Researcher: The site on this bacterial ATPase mixes greasy side chains, including leucines, a phenylalanine and a methionine, with exposed glutamates. A binder has to cover the first group without stranding the charges of the second.

The target sequence is: MLIADCGSTWSKILDTESGELEIIQTREMVLREGLSFDRATGHSAKGRCAEFRNELISLAEGALALVDVPDFSVVDVGGRDIKYVRFEDRKVKKLDWNLACGSSTGATIELLGNYYEIDFSCLEPSKKWINVTCGVFGMERVLEHVSTGTPAGESVAMFIHGMVRNVFDFASRPETLHLSGGFCDNYCFIRTFESYCRAIPLGRTVPLEGLKTETVDGRLDDDLRRNREYRTKRYPKSKG

The starting 78-residue minibinder is: MVSFEEVLEAVKKFVKENNENGGPELTIEDDALIKAGQEDDIVLALVFNPDGTVLTFKLKQDKKTGELKMISVRRYVK

Predicted starting complex, target first:
Amino acid sequence: MLIADCGSTWSKILDTESGELEIIQTREMVLREGLSFDRATGHSAKGRCAEFRNELISLAEGALALVDVPDFSVVDVGGRDIKYVRFEDRKVKKLDWNLACGSSTGATIELLGNYYEIDFSCLEPSKKWINVTCGVFGMERVLEHVSTGTPAGESVAMFIHGMVRNVFDFASRPETLHLSGGFCDNYCFIRTFESYCRAIPLGRTVPLEGLKTETVDGRLDDDLRRNREYRTKRYPKSKG
Amino acid sequence: MVSFEEVLEAVKKFVKENNENGGPELTIEDDALIKAGQEDDIVLALVFNPDGTVLTFKLKQDKKTGELKMISVRRYVK
Repeated sequence: MLIADCGSTWSKILDTESGELEIIQTREMVLREGLSFDRATGHSAKGRCAEFRNELISLAEGALALVDVPDFSVVDVGGRDIKYVRFEDRKVKKLDWNLACGSSTGATIELLGNYYEIDFSCLEPSKKWINVTCGVFGMERVLEHVSTGTPAGESVAMFIHGMVRNVFDFASRPETLHLSGGFCDNYCFIRTFESYCRAIPLGRTVPLEGLKTETVDGRLDDDLRRNREYRTKRYPKSKG
Repeated sequence: MVSFEEVLEAVKKFVKENNENGGPELTIEDDALIKAGQEDDIVLALVFNPDGTVLTFKLKQDKKTGELKMISVRRYVK
């Protein structure tokens, strides 16, 4: 079975028979002729799969597959959004999904890293932070800091720290938080997060784990339906 | 909330008018990466040109009409 998590920036494609995982840019994925998935999630997967599954369902099912305690929270920091799920007695208790543009998402950090040629394997945390709610406005603050003499590495670390604070607040300031997404491999992000709570990285394939599950949608779907009124936002929304 | 297309049109219009009226030359390159966001009535657009320059456009949205008015433009380099 060919399954995929087609995010705004990165698509993760897994052949469940071979176990082969391919991670490519979504703009390259959409150019592949005849590429179709048996099951997929992510906005860019619509019209490219036999079964489309909701992103929050995939994240929630993946989190339940990887975490074996009854009460926990997970945050997925994606390319263009962040998603939060709280579980109690292994049922969805709280759900939040922010589509705000660059609201401290992976795309903004990757863009700044490419622009300033940051080696994230060497980037140390900063105790300082940039106080922003929209990643686009935060990127401008980084540009300004560098233009006035702050080293680019430190300026990006300050932005990562501000993003961590926003994610921590978005997750309701828990004592323990499970993390999903590409930032699980970002040393600066994880070390910064550890100054706020016990951070448990689950890796970048949590929604793919959720796509392996054939059923049980009835119970999870009921939980998500009960929480739908909390999906829309007090947070800045993404544009473009 | 302003759409990305509305922001892009306002930015392109301003750049054209600025350059035609003898302002400091502004360029949006064909392969530029463009990001836009909004907080309250303030809209910010960042244009990352392949040559390493970044243009930042700050616009104010009229709360009643939704029209965008350019407030400032800044230019950054690496």

How do they meet?

Modeller: All structures and binding outcomes here are computed, not measured. The binder lays a four-stranded sheet against target helices. Its second strand places Ile42, Leu44, Leu46 and Phe48 on a patch formed by target Leu111, Tyr115, Val136, Phe137 and Met139. Binder residues are numbered up to 78, so higher numbers belong to the target. Each variant is compared with the parent sequence, meaning the best design so far.

Researcher: Is G37I/G52Y/Y76H a predicted downgrade from the parent sequence?

Modeller: Yes, a large one, with no reliable pose. In the parent, Gly37 grazes target Val136 and Phe137, Gly52 hydrogen-bonds through its backbone to Tyr115, and Tyr76 rests on Leu143, Glu144 and Ser147. Replacing both glycines with bulky residues may crowd the interface.

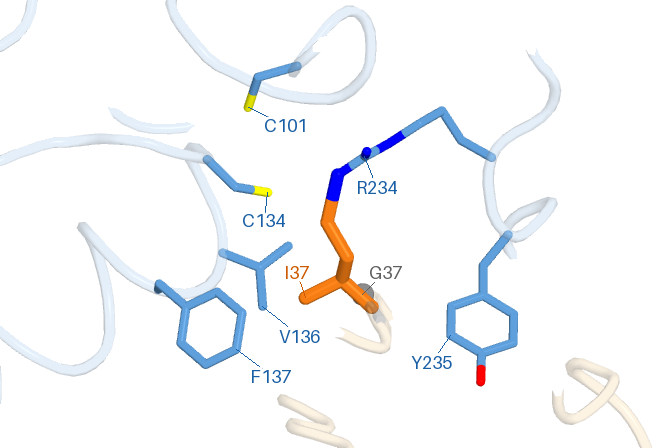
G37I near target Cys101, Cys134, Val136 and Phe137, with the old residue gray, the new one orange and the target blue. Dashes in these pictures mark polar contacts in a single prediction; the discussion ignores those that don't recur across predictions.

Researcher: Does predicted binding survive T56N/Y76N/K78L intact?

Modeller: No, it weakens greatly. Asn56 gains a hydrogen bond to target Glu140, but Asn76 only brushes the helix that the tyrosine covered. Leu78 lies against Tyr115 and Tyr116 without the lysine's hydrogen bonds to Tyr115 or its salt bridge to Glu117. Those losses probably outweigh the gain.

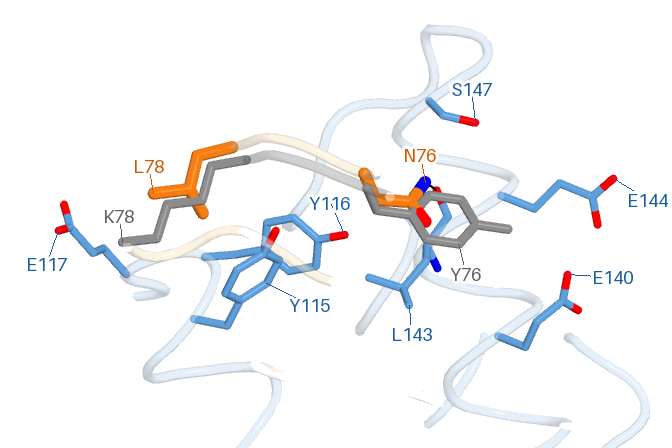
Y76N and K78L beside target Tyr115, Glu117, Leu143 and Ser147.

Researcher: Would one expect L44H/L46K/F48L to bind less well?

Modeller: Yes, far weaker binding is expected, and no dependable pose emerges. The parent's Leu44 covers target Val136, Phe137 and Glu140, Leu46 meets Met139, and Phe48 spans Leu111 and Tyr115. Burying polar or charged groups there would plausibly cost more in lost water contacts than it returns.

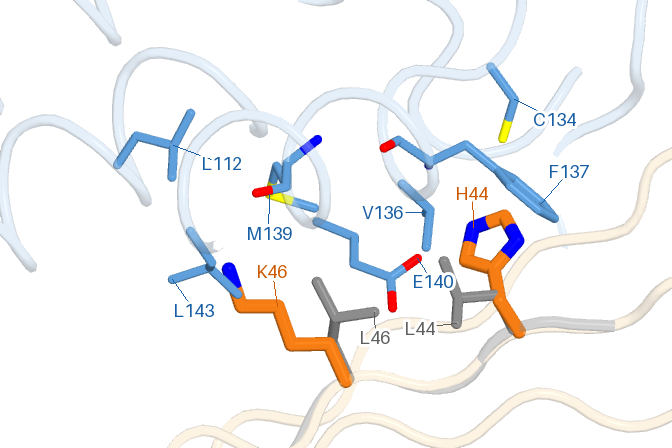
L44H and L46K, laid onto the parent's pose, near target Val136, Phe137 and Met139.

Researcher: Tell me if G37Q/G52P/K58Q compromises predicted binding.

Modeller: Yes, severely, leaving the pose uncertain. The parent's Lys58 has no lasting target contact, so suspicion falls on the glycine replacements. Glutamine needs more room, and proline restricts the backbone where Gly52 bonds to target Tyr115.

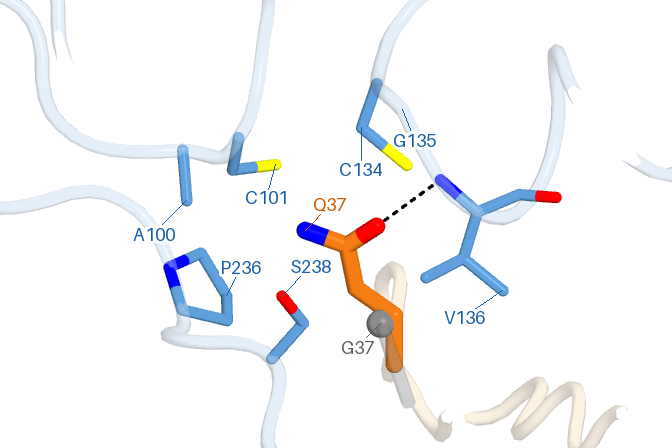
G37Q near target Cys101, Cys134 and Val136.

Researcher: Should L33F/L44K/F48Q count as a predicted downgrade?

Modeller: Yes, a steep one, without a credible pose. Binder Leu33 and Phe48 both contact target Leu111 in the parent. Glutamine removes the aromatic ring at 48, while Lys44 would bring a charge toward Val136 and Phe137. Nearby Glu140 apparently offers too little compensation.

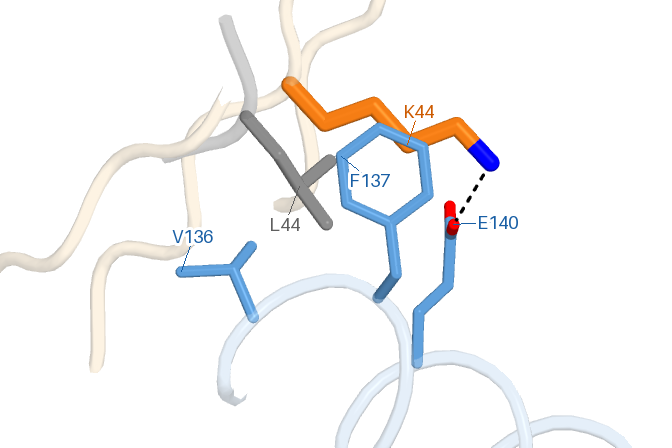
L44K beside target Val136, Phe137 and Glu140.

Researcher: Does modelled binding hold up under G37I/L44Y/L46W?

Modeller: No, it drops sharply and the pose is unresolved. All three replacements add bulk facing the target stretch from Val136 to Glu140. I infer that being hydrophobic is not enough, and that the side chains must also fit.

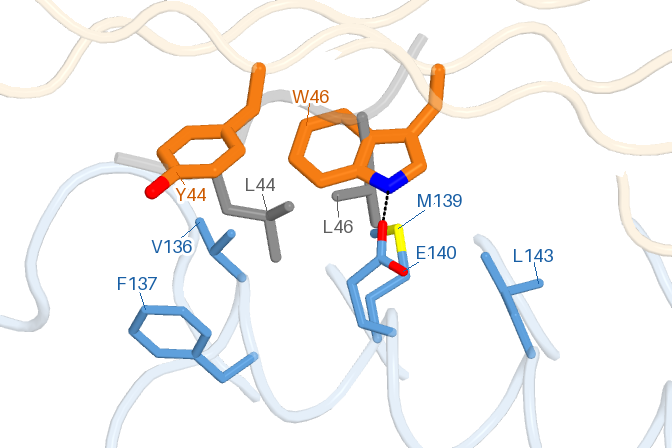
L44Y and L46W near target Val136, Phe137, Met139 and Leu143.

Researcher: Would one anticipate weaker binding from F4L/L33F/F48L?

Modeller: Yes, it is predicted to be plainly weaker. Leu4 only skims target Lys239, where the phenylalanine sat snugly. Phe33 still meets Leu111, but Leu48 loses that contact and keeps only Tyr115. Binder Lys35 shifts from Leu111 and Met139 to Val136, and Glu39 loses its backbone partner at Cys134. A new salt bridge from Lys58 to Glu140 seems insufficient to offset this.

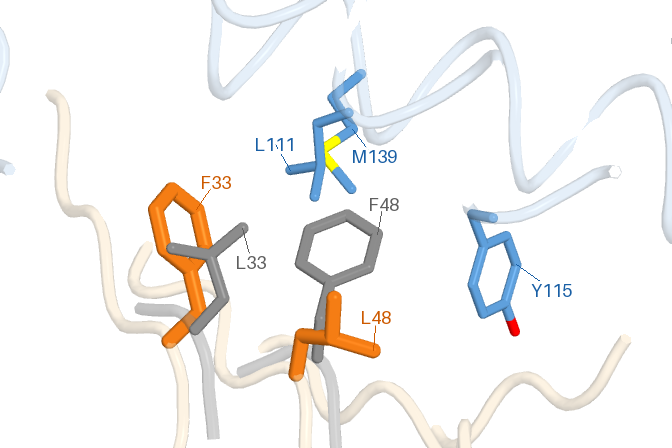
L33F and F48L beside target Leu111, Tyr115 and Met139.

Researcher: Does I42V/L46Y/R74E compromise binding in the predictions?

Modeller: Yes, heavily, and no pose is trustworthy. Valine shortens the side chain that reaches target Phe137, tyrosine adds bulk by Met139, and glutamate replaces Arg74's salt bridge to Glu144 with likely repulsion. Any of these could be responsible.

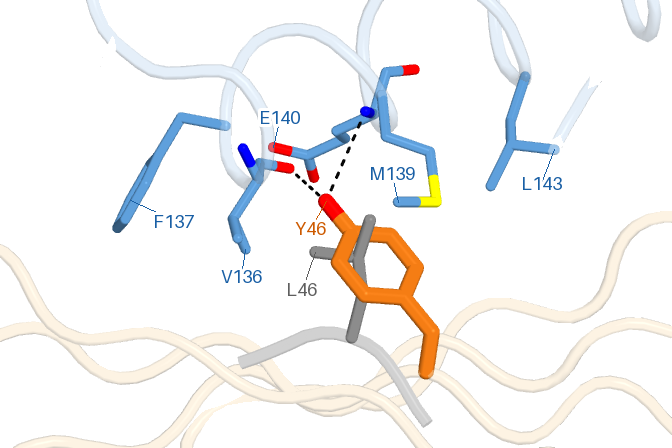
L46Y near target Val136, Met139, Glu140 and Leu143.

Researcher: Is K35P/G37A/L46N a step down in predicted binding?

Modeller: No, essentially a lateral move, so the parent stays. Pro35 keeps the lysine's contacts with target Leu111 and Met139, and Ala37 settles against Val136 and Phe137. Asn46 trades Met139 for a hydrogen bond to the Val136 backbone, while binder Phe48 picks up Met139 and Tyr76 bonds to Glu140. A compact polar residue seems tolerable at 46 when it finds a partner.

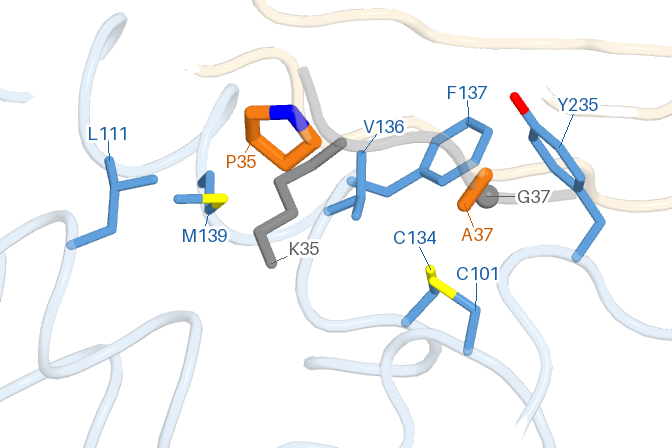
K35P and G37A near target Leu111, Val136, Phe137 and Met139.

Researcher: Does predicted binding come through M1V/L44V/F48K intact?

Modeller: No, it falls a long way, with no convincing pose. The parent's Met1 touches target Lys237. The other changes look more consequential: valine has less reach toward Phe137 than leucine, and lysine puts a charge where a ring covered Leu111 and Tyr115.

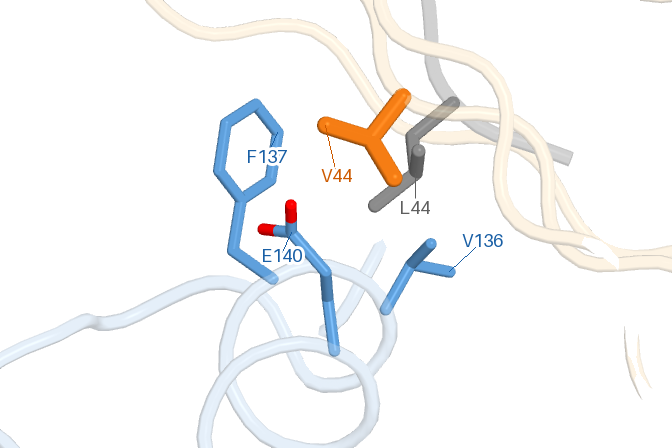
L44V beside target Val136, Phe137 and Glu140.

Researcher: Would G37L/R74Y/K78T be expected to bind less well?

Modeller: Yes, much less well, and its placement is uncertain. Tyrosine and threonine cannot reproduce the parent's salt bridges to target Glu144 and Glu117, and leucine may be too large at 37. These effects cannot be separated.

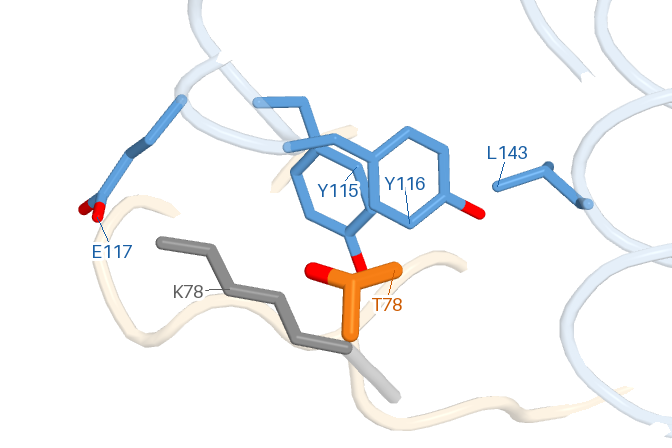
K78T, laid onto the parent's pose, near target Tyr115, Tyr116 and Glu117.

Researcher: Tell me whether A36Y/I42L/L46D harms modelled binding.

Modeller: It does, greatly, and no firm pose results. Tyrosine enlarges a residue that just grazed target Val136 and Lys239, and leucine reshapes the contact with Phe137. Unlike neutral asparagine, Asp46 would put a negative charge near Met139 and Glu140, a plausible liability.

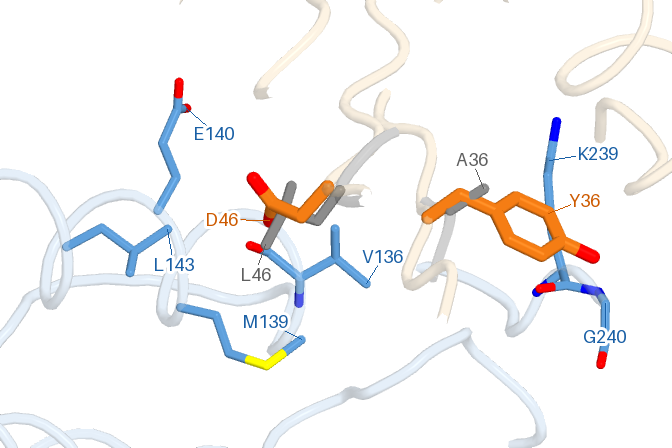
A36Y and L46D, laid onto the parent's pose, near target Val136, Met139, Glu140 and Lys239.

Researcher: Is M1V/G37E/K58N a predicted downgrade?

Modeller: Yes, a large one. Val1 loses target Lys237, and position 58 still makes no steady contact. Glu37 presses against Cys134, Val136 and Phe137, while binder Glu39 loses its hydrogen bond and packing with Cys134. The new carboxylate may suit this greasy spot poorly and displace its neighbour.

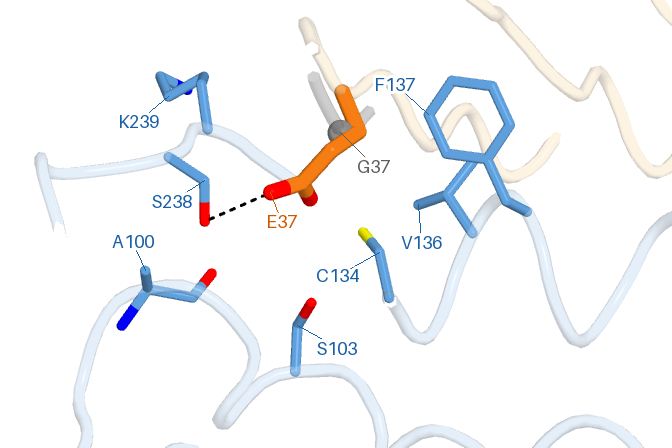
G37E beside target Cys134, Val136 and Phe137.

Researcher: Does predicted binding survive A36V/T56S/K78R?

Modeller: Yes, and it improves, making this the new parent sequence. Ser56 hydrogen-bonds to target Glu140, which the threonine hardly reached. Binder Tyr76 also engages Glu140, and Leu46 gains Val136. Arg78 retains the hydrogen bonds and packing with Tyr115 but gives up the Glu117 salt bridge, while Val36 only brushes Val136. Closer contact around Glu140 may explain the gain, although no change is tested alone.

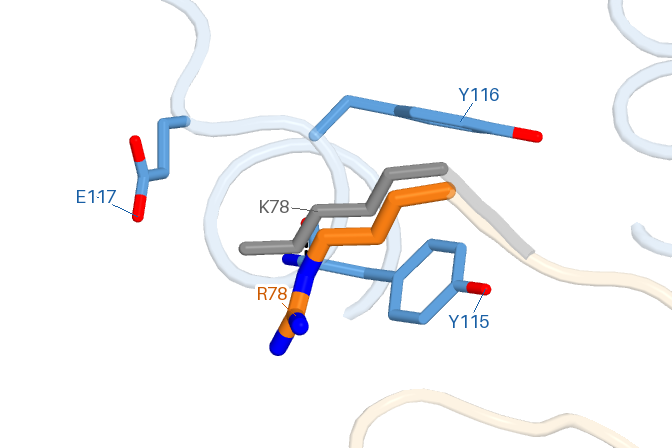
K78R beside target Tyr115, Tyr116 and Glu117.

Researcher: Would one anticipate K35E/R74K/Y76F binding less well than this parent?

Modeller: No, better binding is predicted, and these changes carry forward. Glu35 keeps the lysine's packing on target Leu111, Val136 and Met139, adding a salt bridge to Arg80 and a hydrogen bond to Ser238. Lys74 preserves the bridge to Glu144. Phe76 loses the tyrosine's hydrogen bond to Glu140 but covers the same helix surface. The new charge pairing is a plausible contributor, though the credit cannot be divided.

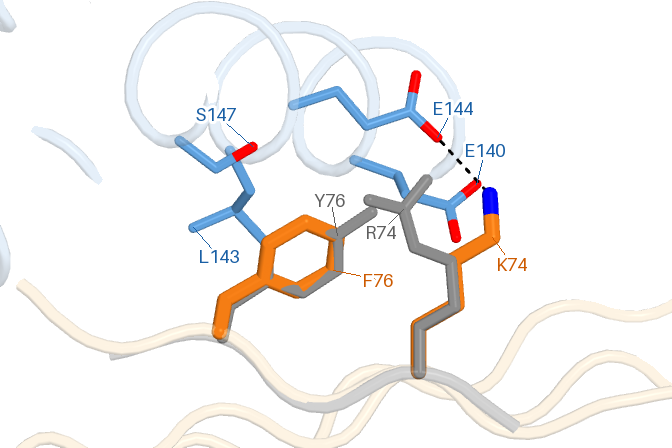
R74K and Y76F beside target Glu140, Leu143, Glu144 and Ser147.

Researcher: Which design comes out best overall?

Modeller: That last one, which adds K35E/A36V/T56S/R74K/Y76F/K78R to the start. It has a confidently modelled interface and is predicted to bind better than the starting design.

Its sequence is: MVSFEEVLEAVKKFVKENNENGGPELTIEDDALIEVGQEDDIVLALVFNPDGTVLSFKLKQDKKTGELKMISVKRFVR

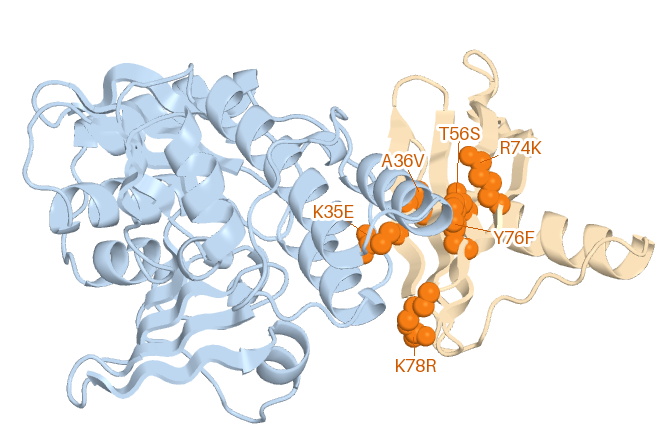
The whole final complex, with the target pale blue, the binder pale orange and the side chains that differ from the start as orange spheres.

Researcher: What does this target want from a binder?

Modeller: The predictions favor a fitted hydrophobic strand: Ile42 and Leu44 over target Phe137, Leu46 over Val136 and Met139, and Phe48 across Leu111 and Tyr115. They also favor an aromatic ring at 76 against Leu143, with Met1 and Phe4 meeting the target's C-terminal loop.

Around that core, they favor matched polar partners: Glu35 for target Arg80, Glu39 for Thr133 and the Cys134 backbone, Ser56 for Glu140, and a positive charge at 74 for Glu144. Gly52 and a lysine or arginine at 78 supply hydrogen bonds to Tyr115.

They argue against anything larger than alanine at 37, replacing Gly52, charges at 44, 46 or 48, and large aromatics at 44 or 46. Because the changes come in groups, these preferences remain inferences.